# Side-chain choices for a minibinder against a Clostridioides amidase

A polar surface is costly to cover, because its charges and hydrogen-bonding groups must give up water and find new partners. This site on N-acetylmuramoyl-L-alanine amidase from Clostridioides posed that problem to a 66-residue minibinder, mixing acidic and basic side chains with serine-rich loops and scattered nonpolar groups.

Target sequence: MKICITVGHSILKSGACTSANGVVNEYQYNKSLAPVLADTFRKEGHKADVIICPEKQFKTKSEEKSYKIPKVNSGGYDLLIELHLNSSGVGAFGTEVFYYSEKGKEYAQRVVDKLSKPFIRKKGDKEVGNRGVKLDKSLYILNSSKPTAILIESFFCDNKEDYEKAKKLGHEGIAKLIVEGVLNKNINNEGVKQMYKHTIIYDGEVDKLPATVVG

Starting binder: QDEDDGDLSADDLNLTFEEELLYRQFRAQALDAKGGELTEADFKRFRREFRQFLRRYRAERAAEQQ

Structure prediction before any mutation:
């Protein structure tokens, strides 16, 4: 497959970030995740490109759309994945994936079923955290893109427990789950798992990383 | 049906970046109120309610600029 990965939101001309901001910043998290996701697809024998809006150049969503959509629509992609993090202000948690087409729904369902697993909690007798797939025609990245498209709300950036779970997995673990959902297979390769486990073990001393910055 | 049947597009609402964040927060809260799942009818109602909220929100911003 040829995959396009886009990062939701941007940094405006004023320097302000348009993304949600909680215990982790949505744009900054996904900006660092996107290349890891692309590399994870490439290791599985696929092509992947990352598109990130240029920082400090846009004032409006129209300019963001005018930058991303032509590149997406001319690149010959089989699948578009836009990366987001959710926000509720009321302690919501877990994973949801948005789609536009019936083909997109299949990708979205597999991704949400895989990616939600680390975020599942018990509430009484029920397991909660798989928020499911949703059709949303209001988002330009879904309604104006030529390729089959999904929009991933990986977890809630304003939920501390969600972020702690994501941080334990690292970007490699999150990317692994997204790729497994998209490709409908386990990528139980020793190289990716070994790097993830060793990275977590050795990165215990990097507490000053952006994960501790709220903003 | 009509424009309130929940088939909204971003072009119809012309959301700013700030307004898109509000839309997503409103959507997440609507999902939680329903135990995490929305039907097509629920999405229709959610979008109608958000459109009413957005109209008031924009009117307040305009009044503050006067």
């Amino acid at each position: 497959m040829k995959i396009c990965i886009t990062v939701g939101h941007s940094i405006l001309k004023s320097g302000a970030c348009t993304s949600a901001n909680g215990v982790v910043n949505e744009y900054q998290y996904n900006k660092s995740l996107a290349p890891v996701l692309a590399d994870t697809f490439r290791k599985e024998g696929h092509k992947a490109d990352v598109i990130i809006c240029p920082e400090k150049q846009f004032k409006t969503k129209s300019e963001e759309k005018s930058y991303k959509i032509p590149k997406v629509n001319s690149g010959g992609y089989d699948l578009l994945i836009e990366l987001h993090l959710n926000s509720s202000g009321v302690g919501a948690f877990g994973t949801e994936v948005f789609y536009y087409s019936e083909k997109g729904k299949e990708y979205a369902q597999r991704v949400v079923d895989k990616l939600s697993k680390p975020f599942i909690r018990k509430k009484g007798d029920k397991e909660v955290g798989n928020r499911g797939v949703k059709l949303d025609k209001s988002l330009y990245i879904l309604n104006s893109s030529k390729p089959t498209a999904i929009l991933i709300e990986s977890f809630f950036c304003d939920n501390k427990e969600d972020y702690e779970k994501a941080k334990k997995l690292g970007h490699e673990g999150i990317a692994k789950l997204i790729v497994e959902g998209v490709l409908n297979k386990n990528i139980n390769n020793e190289g990716v798992k070994q790097m993830y486990k060793h990275t977590i073990i050795y990165d215990g001393e990097v507490d000053k990383l952006p994960a501790t910055v709220v903003g | 049906q009509d424009e309130d049947d929940g088939d909204l597009s971003a072009d119809d609402l012309n959301l700013t970046f700030e307004e898109e964040l509000l839309y997503r927060q409103f959507r997440a809260q609507a999902l939680d109120a329903k135990g995490g799942e929305l039907t097509e009818a629920d999405f229709k109602r959610f979008r109608r309610e958000f459109r009413q909220f957005l109209r008031r929100y924009r009117a307040e911003r305009a009044a503050e600029q006067q």

All structures and binding outcomes here were predicted by computer, and none was measured. The binder's first helix supplied most of the starting interface. Each trial made one mutation in the working design, meaning the best variant up to that point, and was judged against it.

## Trial 1: L31→Q

L31→Q greatly improved the modelled interface and was carried forward. In the first helix, leucine had rested against target K134. Glutamine hydrogen-bonded to that lysine and to the backbone of target R131, while also packing against R131. An amide probably suited this spot because it could satisfy polar groups that a hydrocarbon could only cover. Elsewhere, binder R24 lost a hydrogen bond to target H9 but gained a salt bridge with E153.

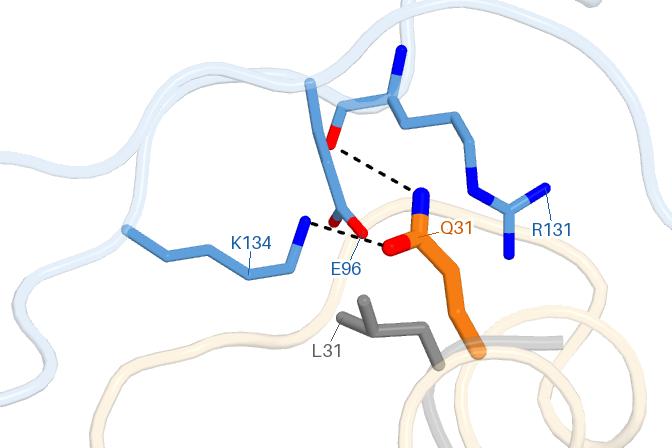
L31→Q, with the old side chain in gray, the new one in orange and target E96, R131 and K134 in blue. Throughout, dashed lines are the polar contacts of just the one model drawn; the description keeps to bonds found in a majority of the models.

## Trial 2: A10→E

After A10→E, the modelled interface was essentially unchanged, and alanine stayed. This first-helix residue had grazed target S138, and glutamate only brushed N143, so the added charge found no evident partner.

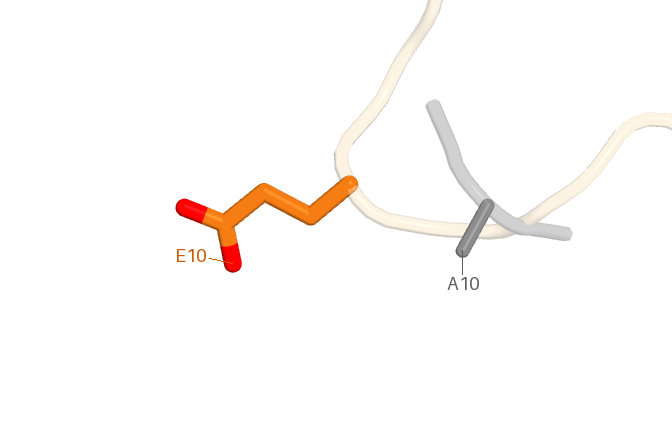
A10→E, with the old binder overlaid on the new pose and no target residue near enough to draw.

## Trial 3: R24→L

The modelled interface deteriorated with R24→L, which was discarded. From the first helix, arginine had formed salt bridges with target E26 and E153, hydrogen-bonded to the L85 backbone and packed against N86. Leucine made only glancing contacts. Binder Y23 gained packing against target S138 and L139, but this apparently could not repay the lost charge pairing.

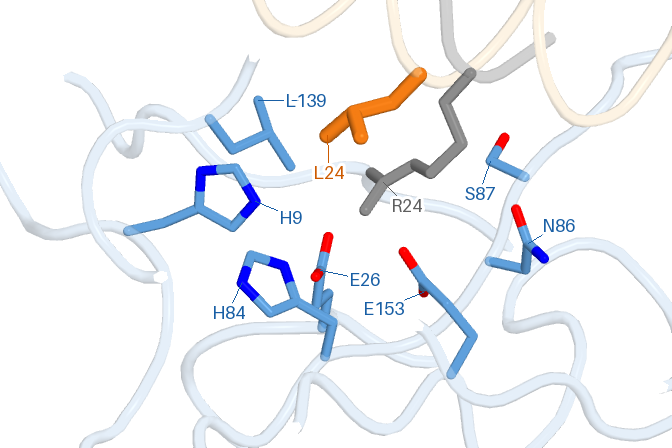
R24→L among target residues including H9, E26, N86 and E153.

## Trial 4: Y57→I

Y57→I left the modelled interface about the same and was not kept. The second-helix tyrosine had only skimmed target V213, and isoleucine made no lasting contact, so there seemed little to lose.

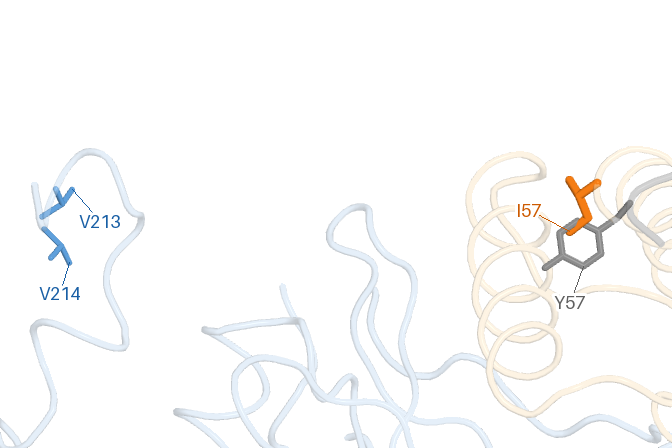
Y57→I beside target V213 and V214.

## Trial 5: F53→M

The modelled interface held steady with F53→M, and phenylalanine remained. Neither side chain engaged the target consistently from this second-helix position.

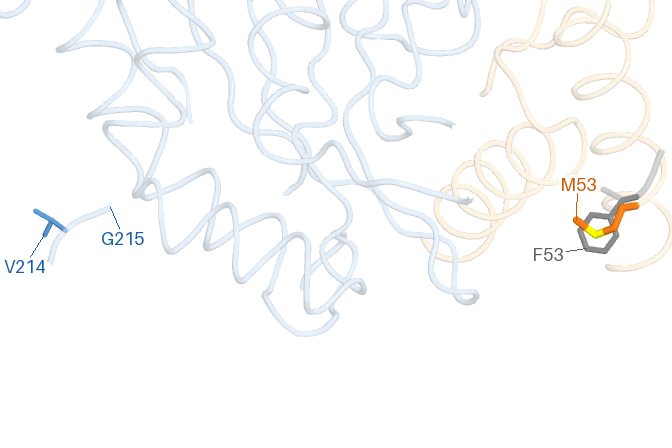
F53→M with target V214 and G215.

## Trial 6: R24→Y

With R24→Y, the modelled interface deteriorated sharply, so arginine was retained. The variant could not be placed reliably on the target, leaving no new contacts to interpret. A rigid, neutral ring was presumably a poor substitute for a flexible cation reaching target E26 and E153.

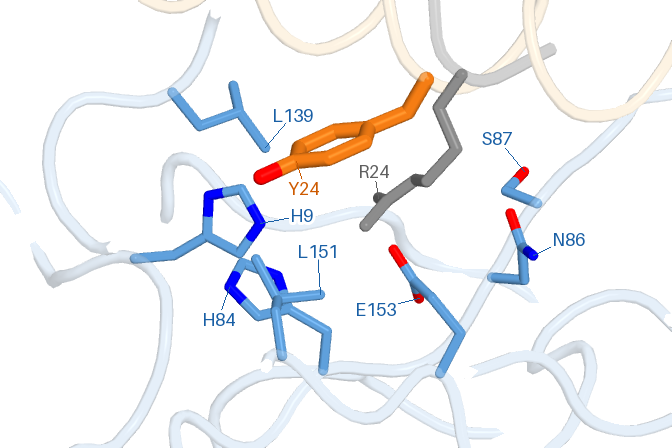
R24→Y among target residues including H9, H84, N86 and E153.

## Trial 7: E20→N

E20→N caused a large deterioration in the modelled interface and was dropped. The first-helix glutamate had formed a salt bridge with target K61, whereas the shorter, neutral asparagine had no stable partner. Binder L21, R24 and A28 also lost packing against target S19, N86 and S88, respectively, suggesting that the bridge helped seat the helix.

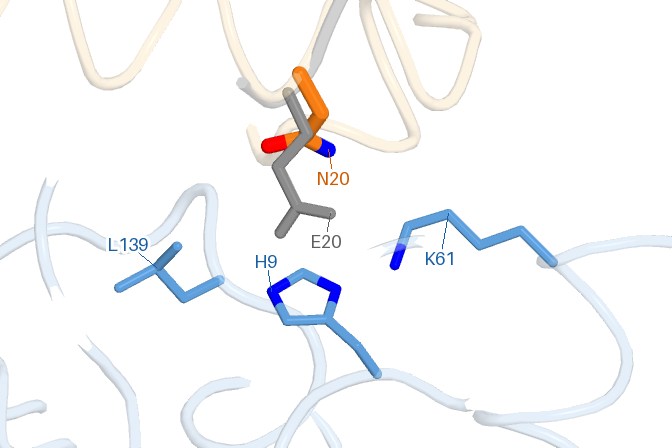
E20→N with target H9, K61 and L139.

## Trial 8: T16→L

The modelled interface improved with T16→L, which joined L31→Q in the working design. Threonine had made no persistent contact from the first helix, and leucine merely grazed target S138. The pose shifted, however. Binder L8 and L13 gained packing against S138, while binder F17 exchanged contact with target T18 for a backbone hydrogen bond to K61. The benefit was therefore probably indirect, arising from how the helix sat.

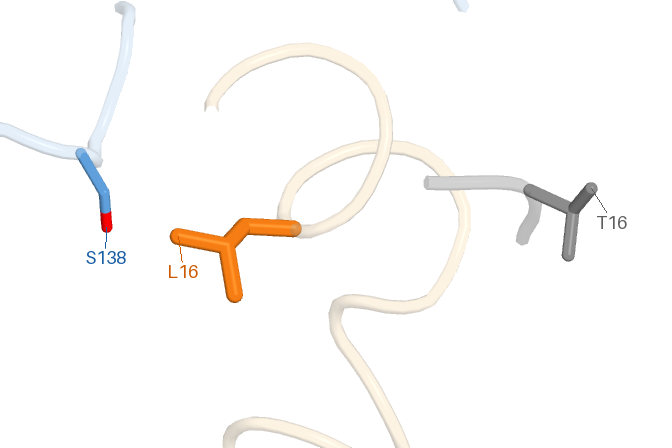
T16→L near target S138, with the old binder overlaid on the new pose.

## Trial 9: A28→G

A28→G made no appreciable difference to the modelled interface and was not adopted. Glycine gave up the first-helix alanine's packing against target S88 and F156 but preserved the backbone hydrogen bond to R131. A close approach between like charges, binder E20 and target E64, also disappeared. Either the methyl group contributed little or its loss was offset.

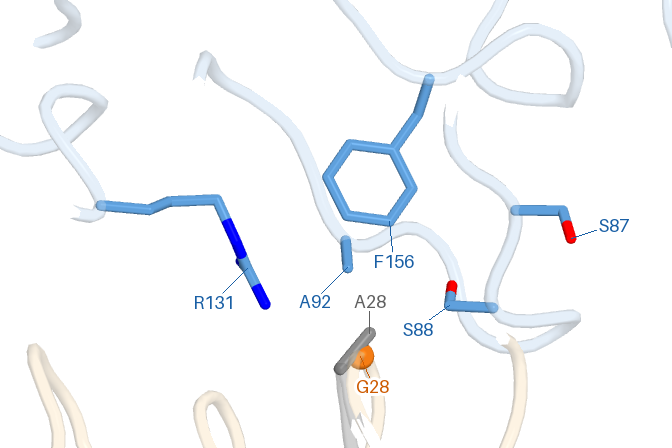
A28→G among target residues including S88, R131 and F156.

## Trial 10: L8→R

The modelled interface deteriorated markedly after L8→R, and leucine stayed. In the loop before the first helix, it had lain against target K137 and S138. Arginine held no steady contact, and the L13 and F17 interactions that the binder had gained in trial 8 vanished. A positive charge may have been unwelcome beside the target lysine.

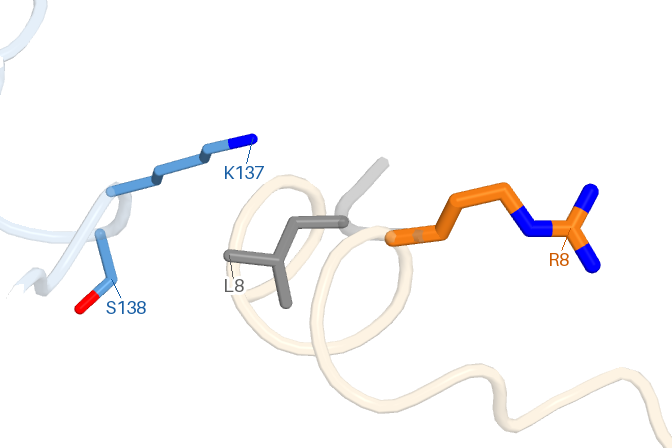
L8→R beside target K137 and S138.

## Trial 11: R24→L

Repeated in the design carrying L16, R24→L made the modelled interface deteriorate severely and was again discarded. Leucine packed against target F98 and L139, but the salt bridges to E26 and E153 and hydrogen bonds to L85 and S87 were gone. The pose shifted, and binder E19 replaced E20 as the salt-bridge partner of target K61. In both backgrounds, a nonpolar side chain seemed unable to stand in for the charge.

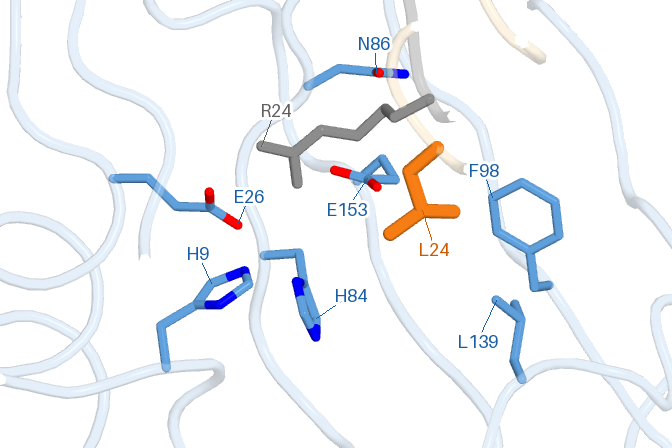
R24→L among target residues including E26, F98, L139 and E153.

## Trial 12: L21→I

L21→I led to a deterioration in the modelled interface and was set aside. The first-helix leucine had touched both target S19 and A20, but isoleucine kept only A20. Because the two are isomers, shape was the likely cause, with isoleucine branching closer to the backbone.

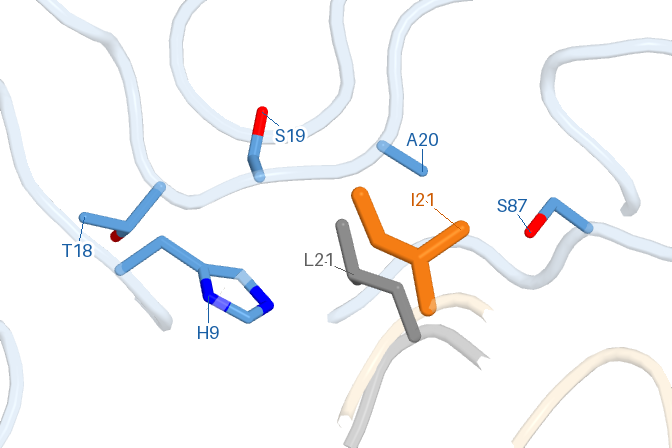
L21→I near target residues including T18, S19 and A20.

## Trial 13: R24→K

R24→K improved the modelled interface and entered the working design. Lysine preserved the salt bridges to target E26 and E153, the hydrogen bond to the L85 backbone and the packing against N86. It lay against target S87, which now hydrogen-bonded to binder Q25 instead, although binder R27 lost its bridge to target D136. The smaller cationic tip may have satisfied the acids while letting its neighbours settle.

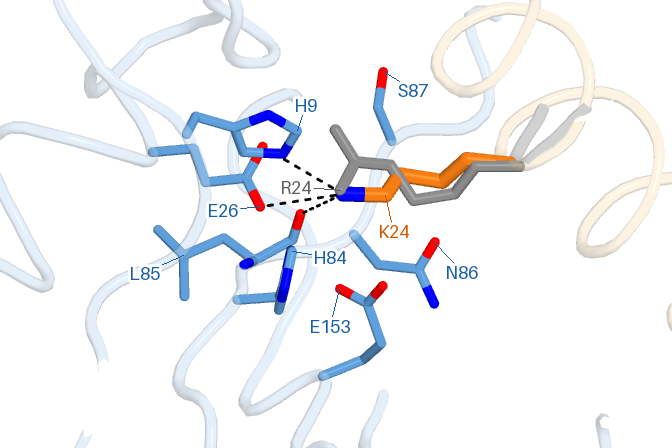
R24→K among target residues including E26, L85, S87 and E153.

## Trial 14: D32→R

With D32→R, the modelled interface deteriorated, so aspartate remained. This first-helix residue had formed a salt bridge with target R131. Arginine instead packed against target V90 and hydrogen-bonded to its backbone, while binder E37 lost its hold on target R131 and G132. Reversing the charge apparently cost more than the new contacts returned.

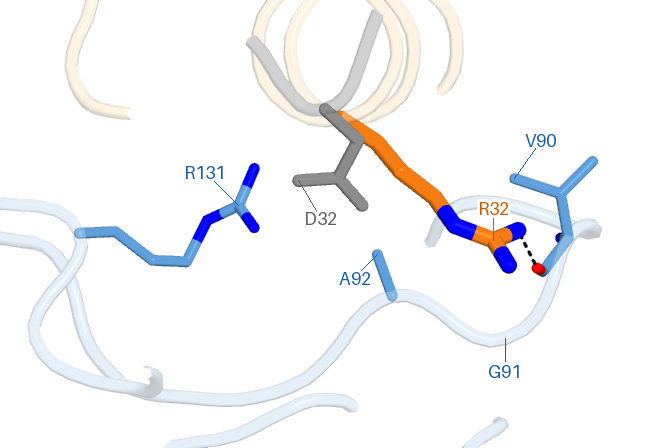
D32→R with target V90, G91, A92 and R131.

## Trial 15: A28→F

A steep deterioration in the modelled interface followed A28→F, which was not kept. Alanine had fitted against target S88 and F156, but phenylalanine yielded no trustworthy pose. Since glycine had been tolerated, the ring was probably too large for the space.

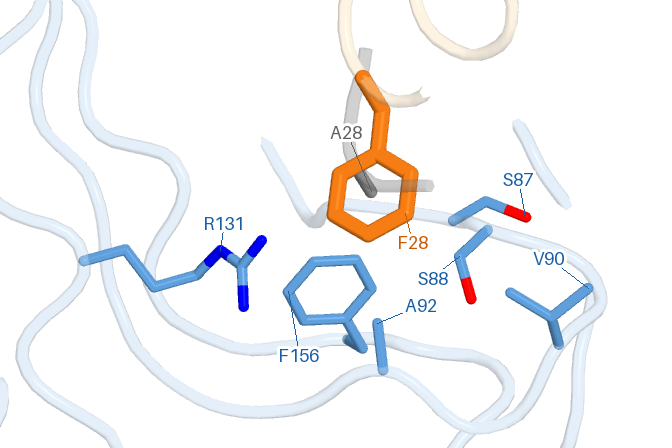
A28→F among target residues including S88, V90, R131 and F156.

## The resulting design: T16→L/R24→K/L31→Q

The best variant overall carried T16→L/R24→K/L31→Q. Its interface was confidently modelled and greatly improved over the start.

Final binder: QDEDDGDLSADDLNLLFEEELLYKQFRAQAQDAKGGELTEADFKRFRREFRQFLRRYRAERAAEQQ

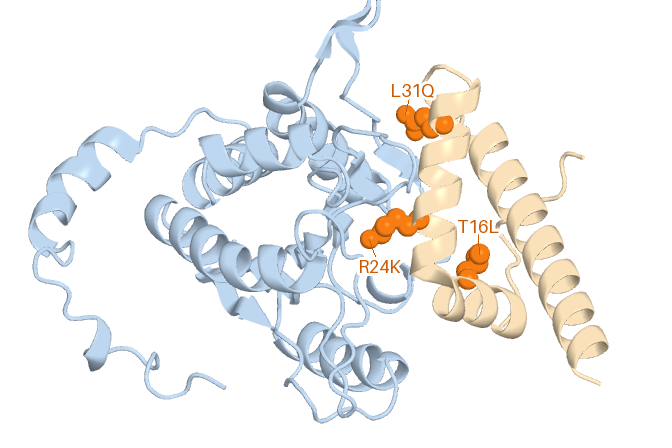
The final complex, with the target in pale blue, the binder in pale orange and the side chains changed from the start as orange spheres.

## What this target wanted from a binder

The predictions favored a helix with charges complementary to the target's. Binder position 24 needed a flexible cation for target E26 and E153, with lysine preferred to arginine. Acids at binder positions 20 and 32 suited target K61 and R131, and glutamine at 31 served the target's R131 backbone and K134. Binder Y23, R27 and R47 added polar contacts but were never varied.

Around this network, the predictions favored leucine at binder positions 8, 16 and 21, and a small residue at 28. The mutations tried at 10, 53 and 57 mattered little. The choices predicted to harm binding were a neutral replacement at 20 or 24, arginine at 8 or 32, isoleucine at 21 and a bulky ring at 28.